Mutating a minibinder against a Hoyosella acetyltransferase

Our starting design is a 69-residue minibinder with four strands and a helix, and the predictions leave open how it sits on its target, a GNAT family acetyltransferase from Hoyosella. All the structures and outcomes here are computed, and none is measured.

Target sequence: MVIEPEPIEAGPYTIRWWETGDADLLAEAVTLSSAHLRPWMPWFDSEPLTVEQRGELITYWRNIARSGGDEHFGVFEQARVVGAVGLHRRVDPDGVEIGYWTHVRHVRRGVATAAARALASYAFRDAALRYVEIHHDEANHLSARIPRRLGFTLCGTYEAPRCAEGQSGRECVWRVTRSEWRGGCF

Starting design: MKTVRLRSYKVKVDFGIFIFHVYLYAPEDATEEEIKEKALKILKRSGYDVKKILSIKPDDKGKGFTVEV

Each round mutates the template, meaning the best binder so far, and is judged against it. Mutations always refer to the binder.

1. Is predicted binding diminished in the Tyr23Ile + Tyr48Trp variant? Result: Yes, diminished, so we keep the starting design. One tyrosine, in the second strand, loses its ring, while the other, in a loop, gains bulk. Neither binder docks convincingly, so contacts cannot tell us why.

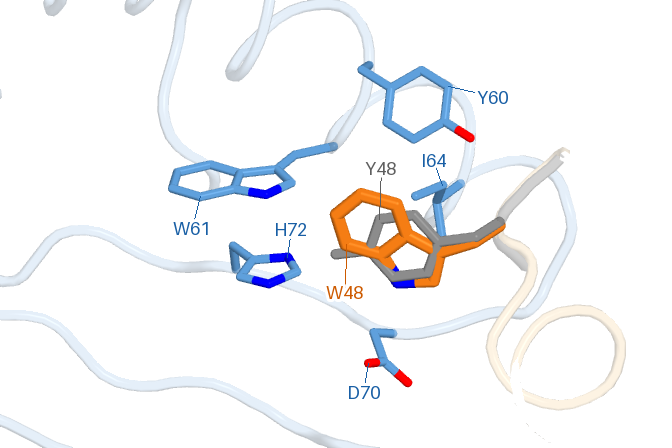
Tyr48Trp near target Tyr60, Trp61 and Ile64, with the old side chain gray, the new one orange and target residues blue. Here and below, any dashes link polar atoms that lie close in one sampled model; the text counts only contacts that most of the models share.

2. Assume the loop mutations Asp49Lys + Lys61Arg are introduced. Is binding predicted to drop? Result: No, it is predicted to stay about level, and the template stands. A pose does emerge, with the backbone of Lys49 hydrogen-bonding to target Tyr60. Arg61, however, only grazes the target loop from Arg162 to Glu165.

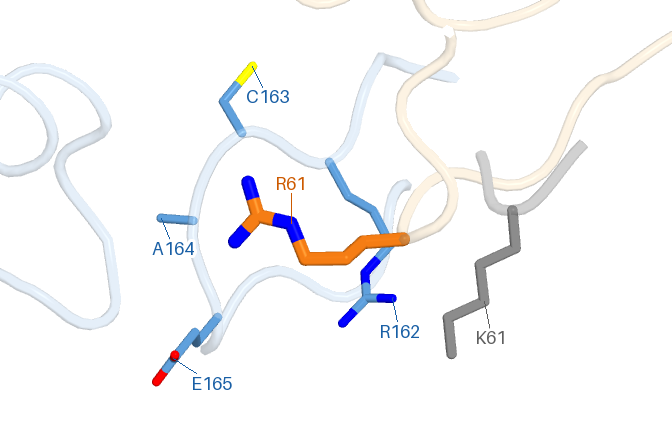
Lys61Arg beside target Arg162 to Glu165, with the old binder laid onto the new pose.

3. Does Ser46Trp + Gly47Trp + Asp49Met weaken or strengthen the modelled association? Result: It weakens it, and we discard the variant. Two large rings replace small residues where the helix runs into a loop. Crowding is conceivable, but with no dependable pose before or after, the cause stays open.

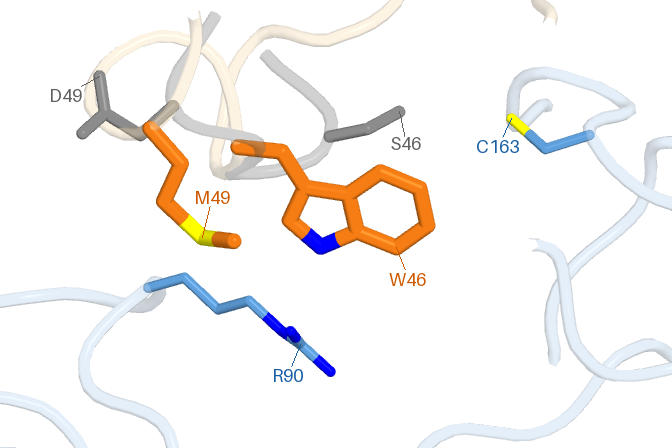
Ser46Trp and Asp49Met with target Arg90 and Cys163, the old binder superimposed on the new pose.

4. Is Ile17Val + Tyr25Phe + Asp59Asn tolerated without loss of predicted affinity? Result: Yes, and predicted affinity even improves greatly, making this our template. The binder now has a defined seat. Val17, in a loop, rests against target Glu56, and Phe25, in the second strand, lies across target Glu159, Ala160 and Pro161. Asn59, in another loop, hydrogen-bonds to the backbone of target Arg162. Dropping a hydroxyl may suit the nonpolar alanine and proline, and an amide can donate a hydrogen bond where a carboxylate cannot. We cannot divide the credit among the three.

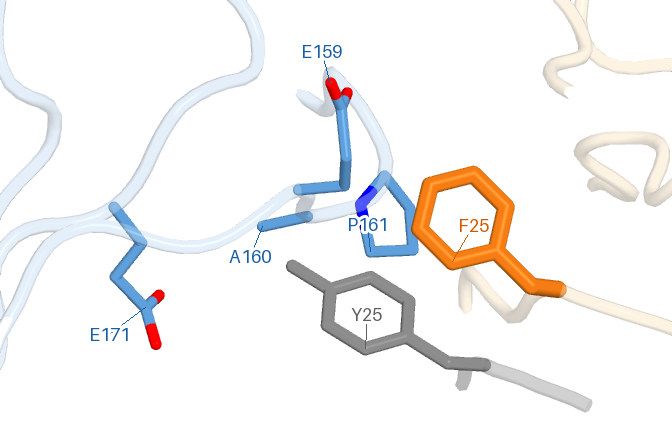
Tyr25Phe with target Glu159, Ala160, Pro161 and Glu171.

5. Is the Tyr23Leu + Asp49Ile + Lys61Asp variant predicted to bind more strongly? Result: No, it appears to bind more weakly and is set aside. Leu23 still meets target Pro161 and Cys163 but cannot make the tyrosine's hydrogen bond to target Asp45. Ile49 keeps the backbone bond to target Tyr60. Lys61 runs along target Arg162 to Glu165, whereas the short Asp61 reaches only Arg162. It also brings negative charge toward an acidic patch, which probably adds to the cost.

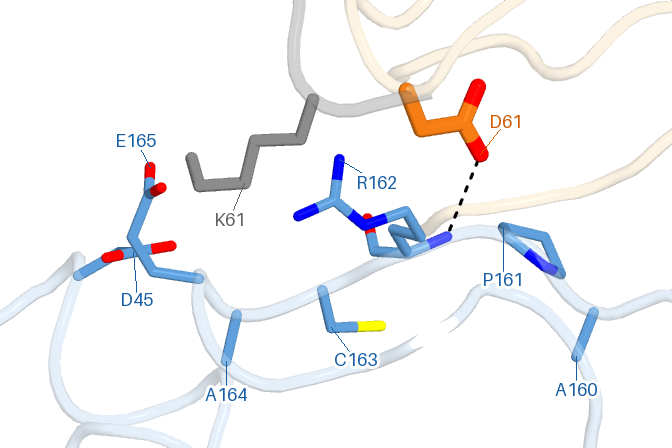
Lys61Asp with target Asp45 and the stretch from Ala160 to Glu165.

6. Is modelled binding diminished by Gly47Asn + Lys61Arg? Result: Yes, greatly, so the template is unchanged. The binder adopts another pose. Position 47 trades a faint touch on target Ile64 and Gly69 for one on Asn63. Arg61 leaves the target's Arg162 loop for Tyr158, Ala160 and a salt bridge with Glu171. Since arginine was harmless alongside Asp49Lys in round 2, we might suspect the loss of glycine, which permits turns that other residues resist.

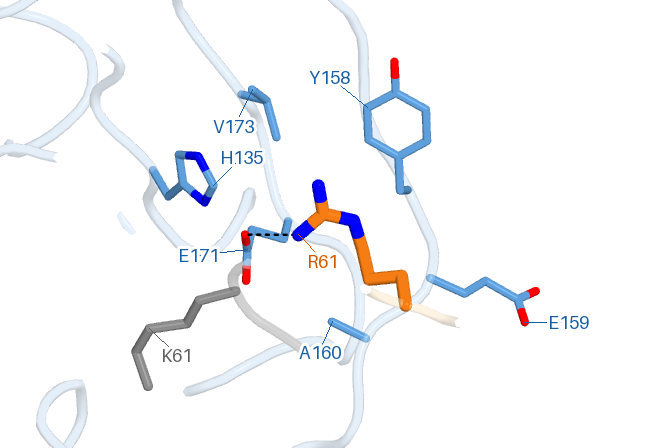
Lys61Arg near target Tyr158, Ala160 and Glu171, with the old binder overlaid on the new pose.

7. Assume His21Asn + Lys61Arg + Phe65Tyr is introduced. Is binding predicted to drop? Result: No, it is predicted to rise, and all three mutations enter the template. Arg61 keeps the lysine's backbone bond to target Arg162 and adds salt bridges to target Asp45 and Glu165, plus a hydrogen bond to the backbone of target Cys163. Its broad guanidinium group can serve several partners at once. Asn21, in the second strand, skims target Asp45 as histidine did, and Tyr65, in the fourth, still leans on target Glu159. Arginine is the likeliest contributor, though it is not tested alone.

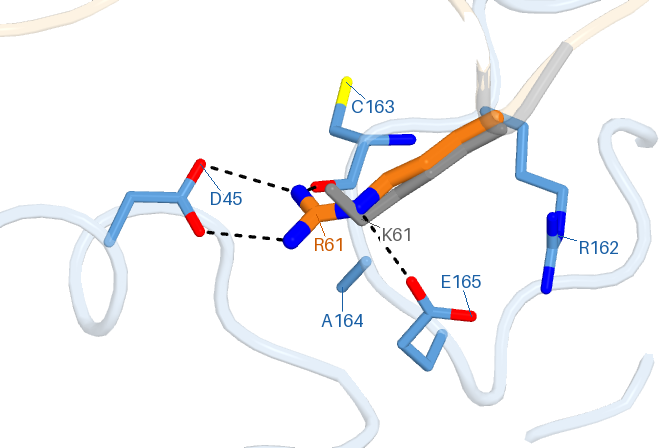
Lys61Arg among target Asp45, Arg162, Cys163, Ala164 and Glu165.

8. Does Arg5Tyr + Leu40Ile weaken or strengthen the predicted association? Result: It strengthens it, and we carry both forward. Position 5 lies in the first strand and position 40 in the helix, and neither holds a lasting contact with the target before or after. An effect on the binder's own fold is possible, but the contacts do not explain the gain.

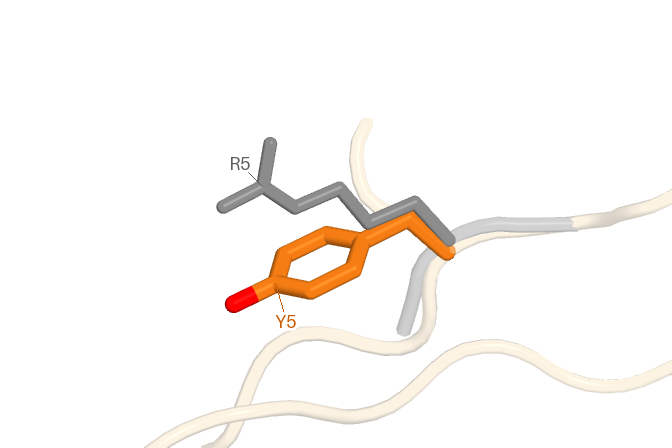
Arg5Tyr, with no target residue close enough to draw.

9. Is Phe18Leu + Arg45Glu + Arg61Lys tolerated without loss of predicted affinity? Result: No, much of the predicted affinity is lost, and the template stays. The variant has no reliable pose. In the template, Phe18 sits in a loop against target Leu57 and Tyr60, Arg45 reaches from the helix to hydrogen-bond with the backbone of target Val91, and Arg61 makes its two salt bridges. Lysine at 61 supported a pose in round 4, so it is unlikely to be the whole explanation. The charge reversal at 45, which removes a hydrogen-bond donor, is a reasonable suspect.

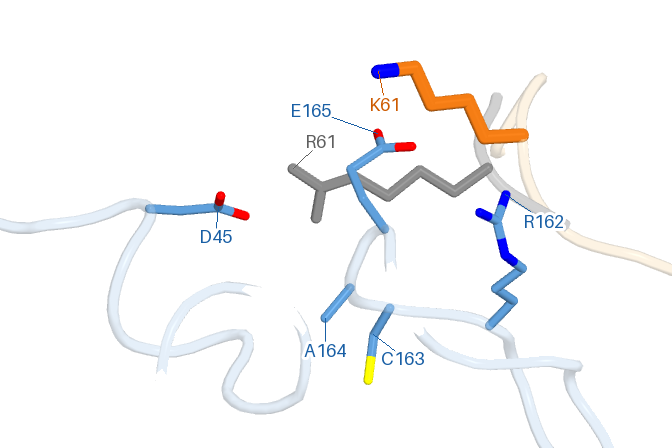
Arg61Lys near target Asp45 and Arg162 to Glu165, with the variant laid onto the earlier design's pose.

10. Is the Thr3Ser + Phe20Gln variant predicted to bind more strongly? Result: No, it appears comparable and is not adopted. Position 3, in the first strand, stays clear of the target. In the second strand, Phe20 presses against target Ser46, while Gln20 only brushes Trp43 and Ser46. Binder Tyr48 also loses its hydrogen bond to target Trp61. Apparently neither contact is essential here.

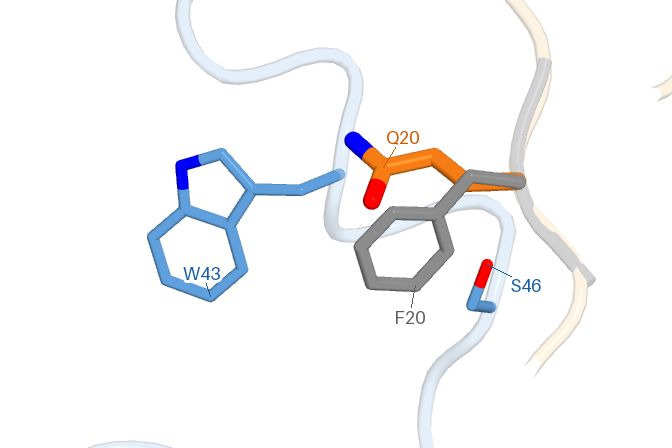
Phe20Gln beside target Trp43 and Ser46.

11. Is predicted binding diminished in the Val13Ala + Phe20Gln variant? Result: Yes, sharply, and we retain the template. The pose changes, taking Gln20 to target Leu57 and Tyr60 with a hydrogen bond to Trp61. Position 13, in the first strand, has no persistent target contact either way. Because the same glutamine was tolerated in round 10, suspicion falls on Val13Ala, alone or in combination. Valine favors strands, and alanine may support the binder's sheet less well.

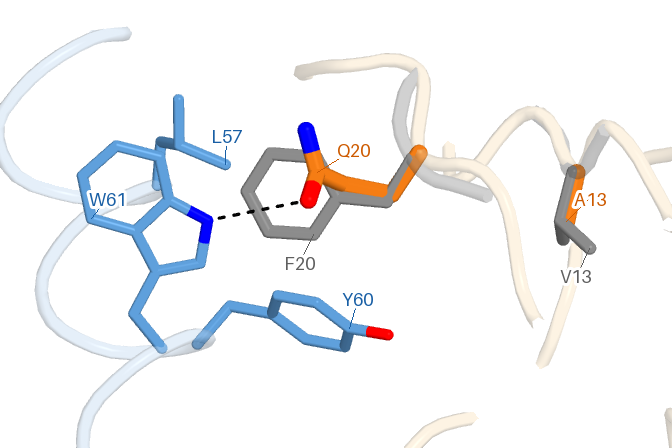
Phe20Gln and Val13Ala with target Leu57, Tyr60 and Trp61, the old binder placed onto the new pose.

12. Assume Arg45Ala + Gly47Leu + Arg61Tyr is introduced. Is binding predicted to drop? Result: Yes, it is predicted to drop steeply, so nothing carries over. The binder docks differently. Ala45 cannot bond to target Val91 as arginine does, and Leu47 loses the glycine's light contacts. Tyr61, with no charge for salt bridges, settles against target His135, Ala160 and Glu171. Two anchors and a flexible loop residue change together, so we cannot single one out.

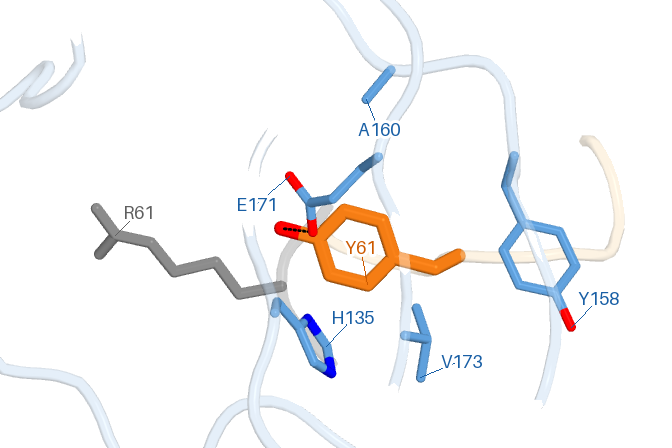
Arg61Tyr near target His135, Ala160 and Glu171, with the old binder superimposed on the new pose.

13. Does Tyr23Leu + Leu24Met + Arg45Ala weaken or strengthen the modelled association? Result: It weakens it greatly, leaving the template in place. No trustworthy pose remains. Leu24, in the second strand, has only a marginal contact with target Pro161 to lose. The other two mutations remove the groups that hydrogen-bond to target Asp45 and Val91. Leucine at 23 still allowed docking in round 5, which suggests that losing Arg45 adds to the damage.

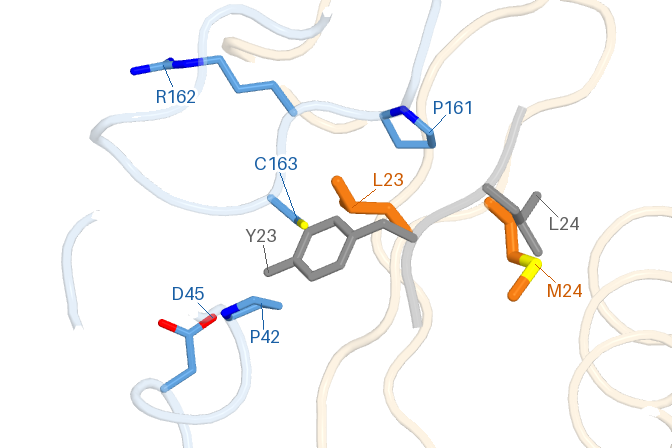
Tyr23Leu and Leu24Met near target Asp45, Pro161 and Cys163, with the variant overlaid on the earlier design's pose.

14. Is Phe18Met + Ile56Val tolerated without loss of predicted affinity? Result: Yes, predicted affinity is about unchanged, and the template stands. Met18 keeps the contact with target Leu57 but gives up Tyr60, while position 56, in the third strand, remains off the interface. A flexible hydrophobic side chain seems able to stand in for the ring at 18.

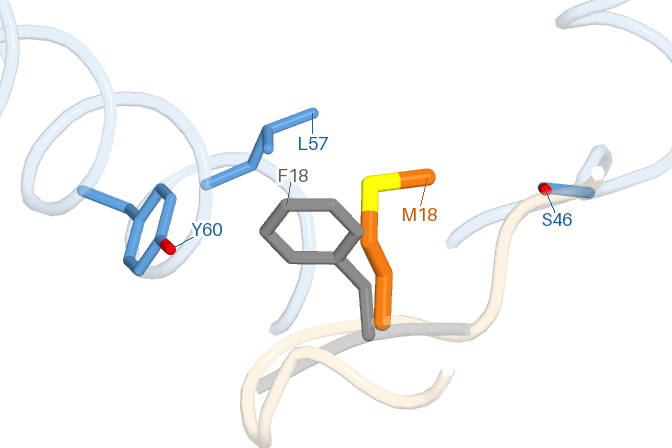
Phe18Met with target Ser46, Leu57 and Tyr60.

15. Is the Val17Arg + Phe25Leu + Arg61Tyr variant predicted to bind more strongly? Result: No, it appears to bind far more weakly and is dropped. In this template Val17 rests on target Tyr60, whereas Arg17 merely grazes target Glu56. Leu25 keeps target Ala160 and Pro161 but loses Glu159. Tyr61 still lines the target's Arg162 loop, though without either salt bridge. Binder Phe18, Phe20 and Tyr65 gain contacts with target Glu56, Leu57 and Ala160, respectively, which seemingly cannot compensate.

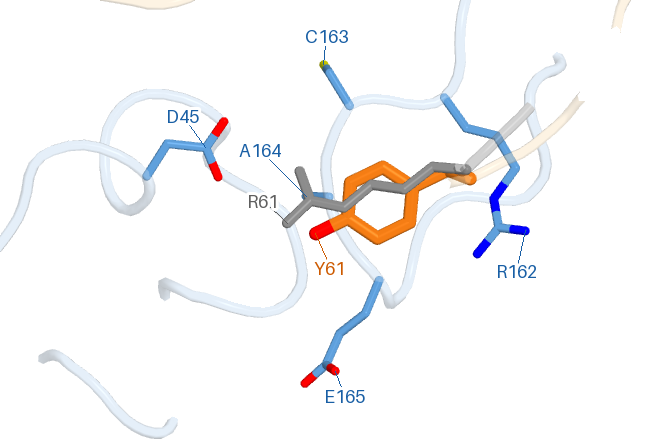
Arg61Tyr alongside target Asp45 and Arg162 to Glu165.

16. Is modelled binding diminished by Val17Ile + Phe25Val + Ser46His? Result: Yes, diminished, so we keep the template. Ile17 touches target Glu56 as well as Tyr60. His46, in the helix, preserves both of the serine's hydrogen bonds to target Asp70 and also nestles against Asp70 and Arg90. But Val25 reaches only target Pro161. Amid other small shifts, binder Tyr23 slips off that proline and binder Ile19 loses its backbone bond to target Ser46. The missing ring at 25 may outweigh the added contacts.

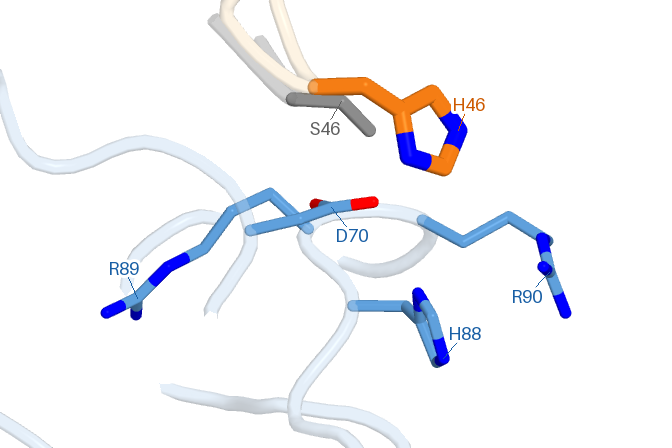
Ser46His with target Asp70, His88, Arg89 and Arg90.

The best design overall comes from round 8 and carries Arg5Tyr + Ile17Val + His21Asn + Tyr25Phe + Leu40Ile + Asp59Asn + Lys61Arg + Phe65Tyr. It is predicted to bind far better than the starting design, through a confidently modelled interface.

Final design: MKTVYLRSYKVKVDFGVFIFNVYLFAPEDATEEEIKEKAIKILKRSGYDVKKILSIKPNDRGKGYTVEV

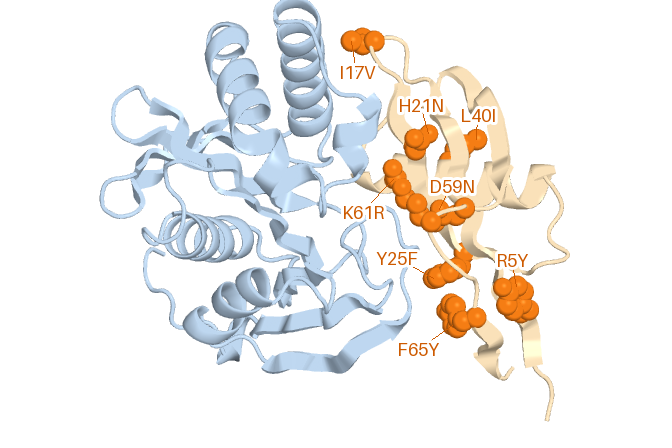
The whole final complex, with the target pale blue, the binder pale orange and side chains that differ from the start as orange spheres.

So what does this target want? Along its stretch from Glu159 to Glu165, the predictions favor aromatic binder residues at 23, 25 and 65, a neutral hydrogen-bond donor at 59, and arginine at 61 to bridge target Asp45 and Glu165. Tyrosine at 23 adds a hydrogen bond to that same aspartate.

Against the target helix bearing Leu57, Tyr60 and Ile64, they favor a compact hydrophobic residue at 17, phenylalanine or methionine at 18, and tyrosine at 48. Binder Arg45 and Ser46 supply hydrogen bonds to target Val91 and Asp70, while the binder's backbone at 19 and 49 bonds to target Ser46 and Tyr60.

The predictions argue against aliphatic residues at 23 or 25, aspartate or tyrosine at 61, and replacing Arg45, Gly47 or, despite its lack of target contacts, Val13. Every mutation here comes with at least one other, so each of these preferences is an inference from combinations.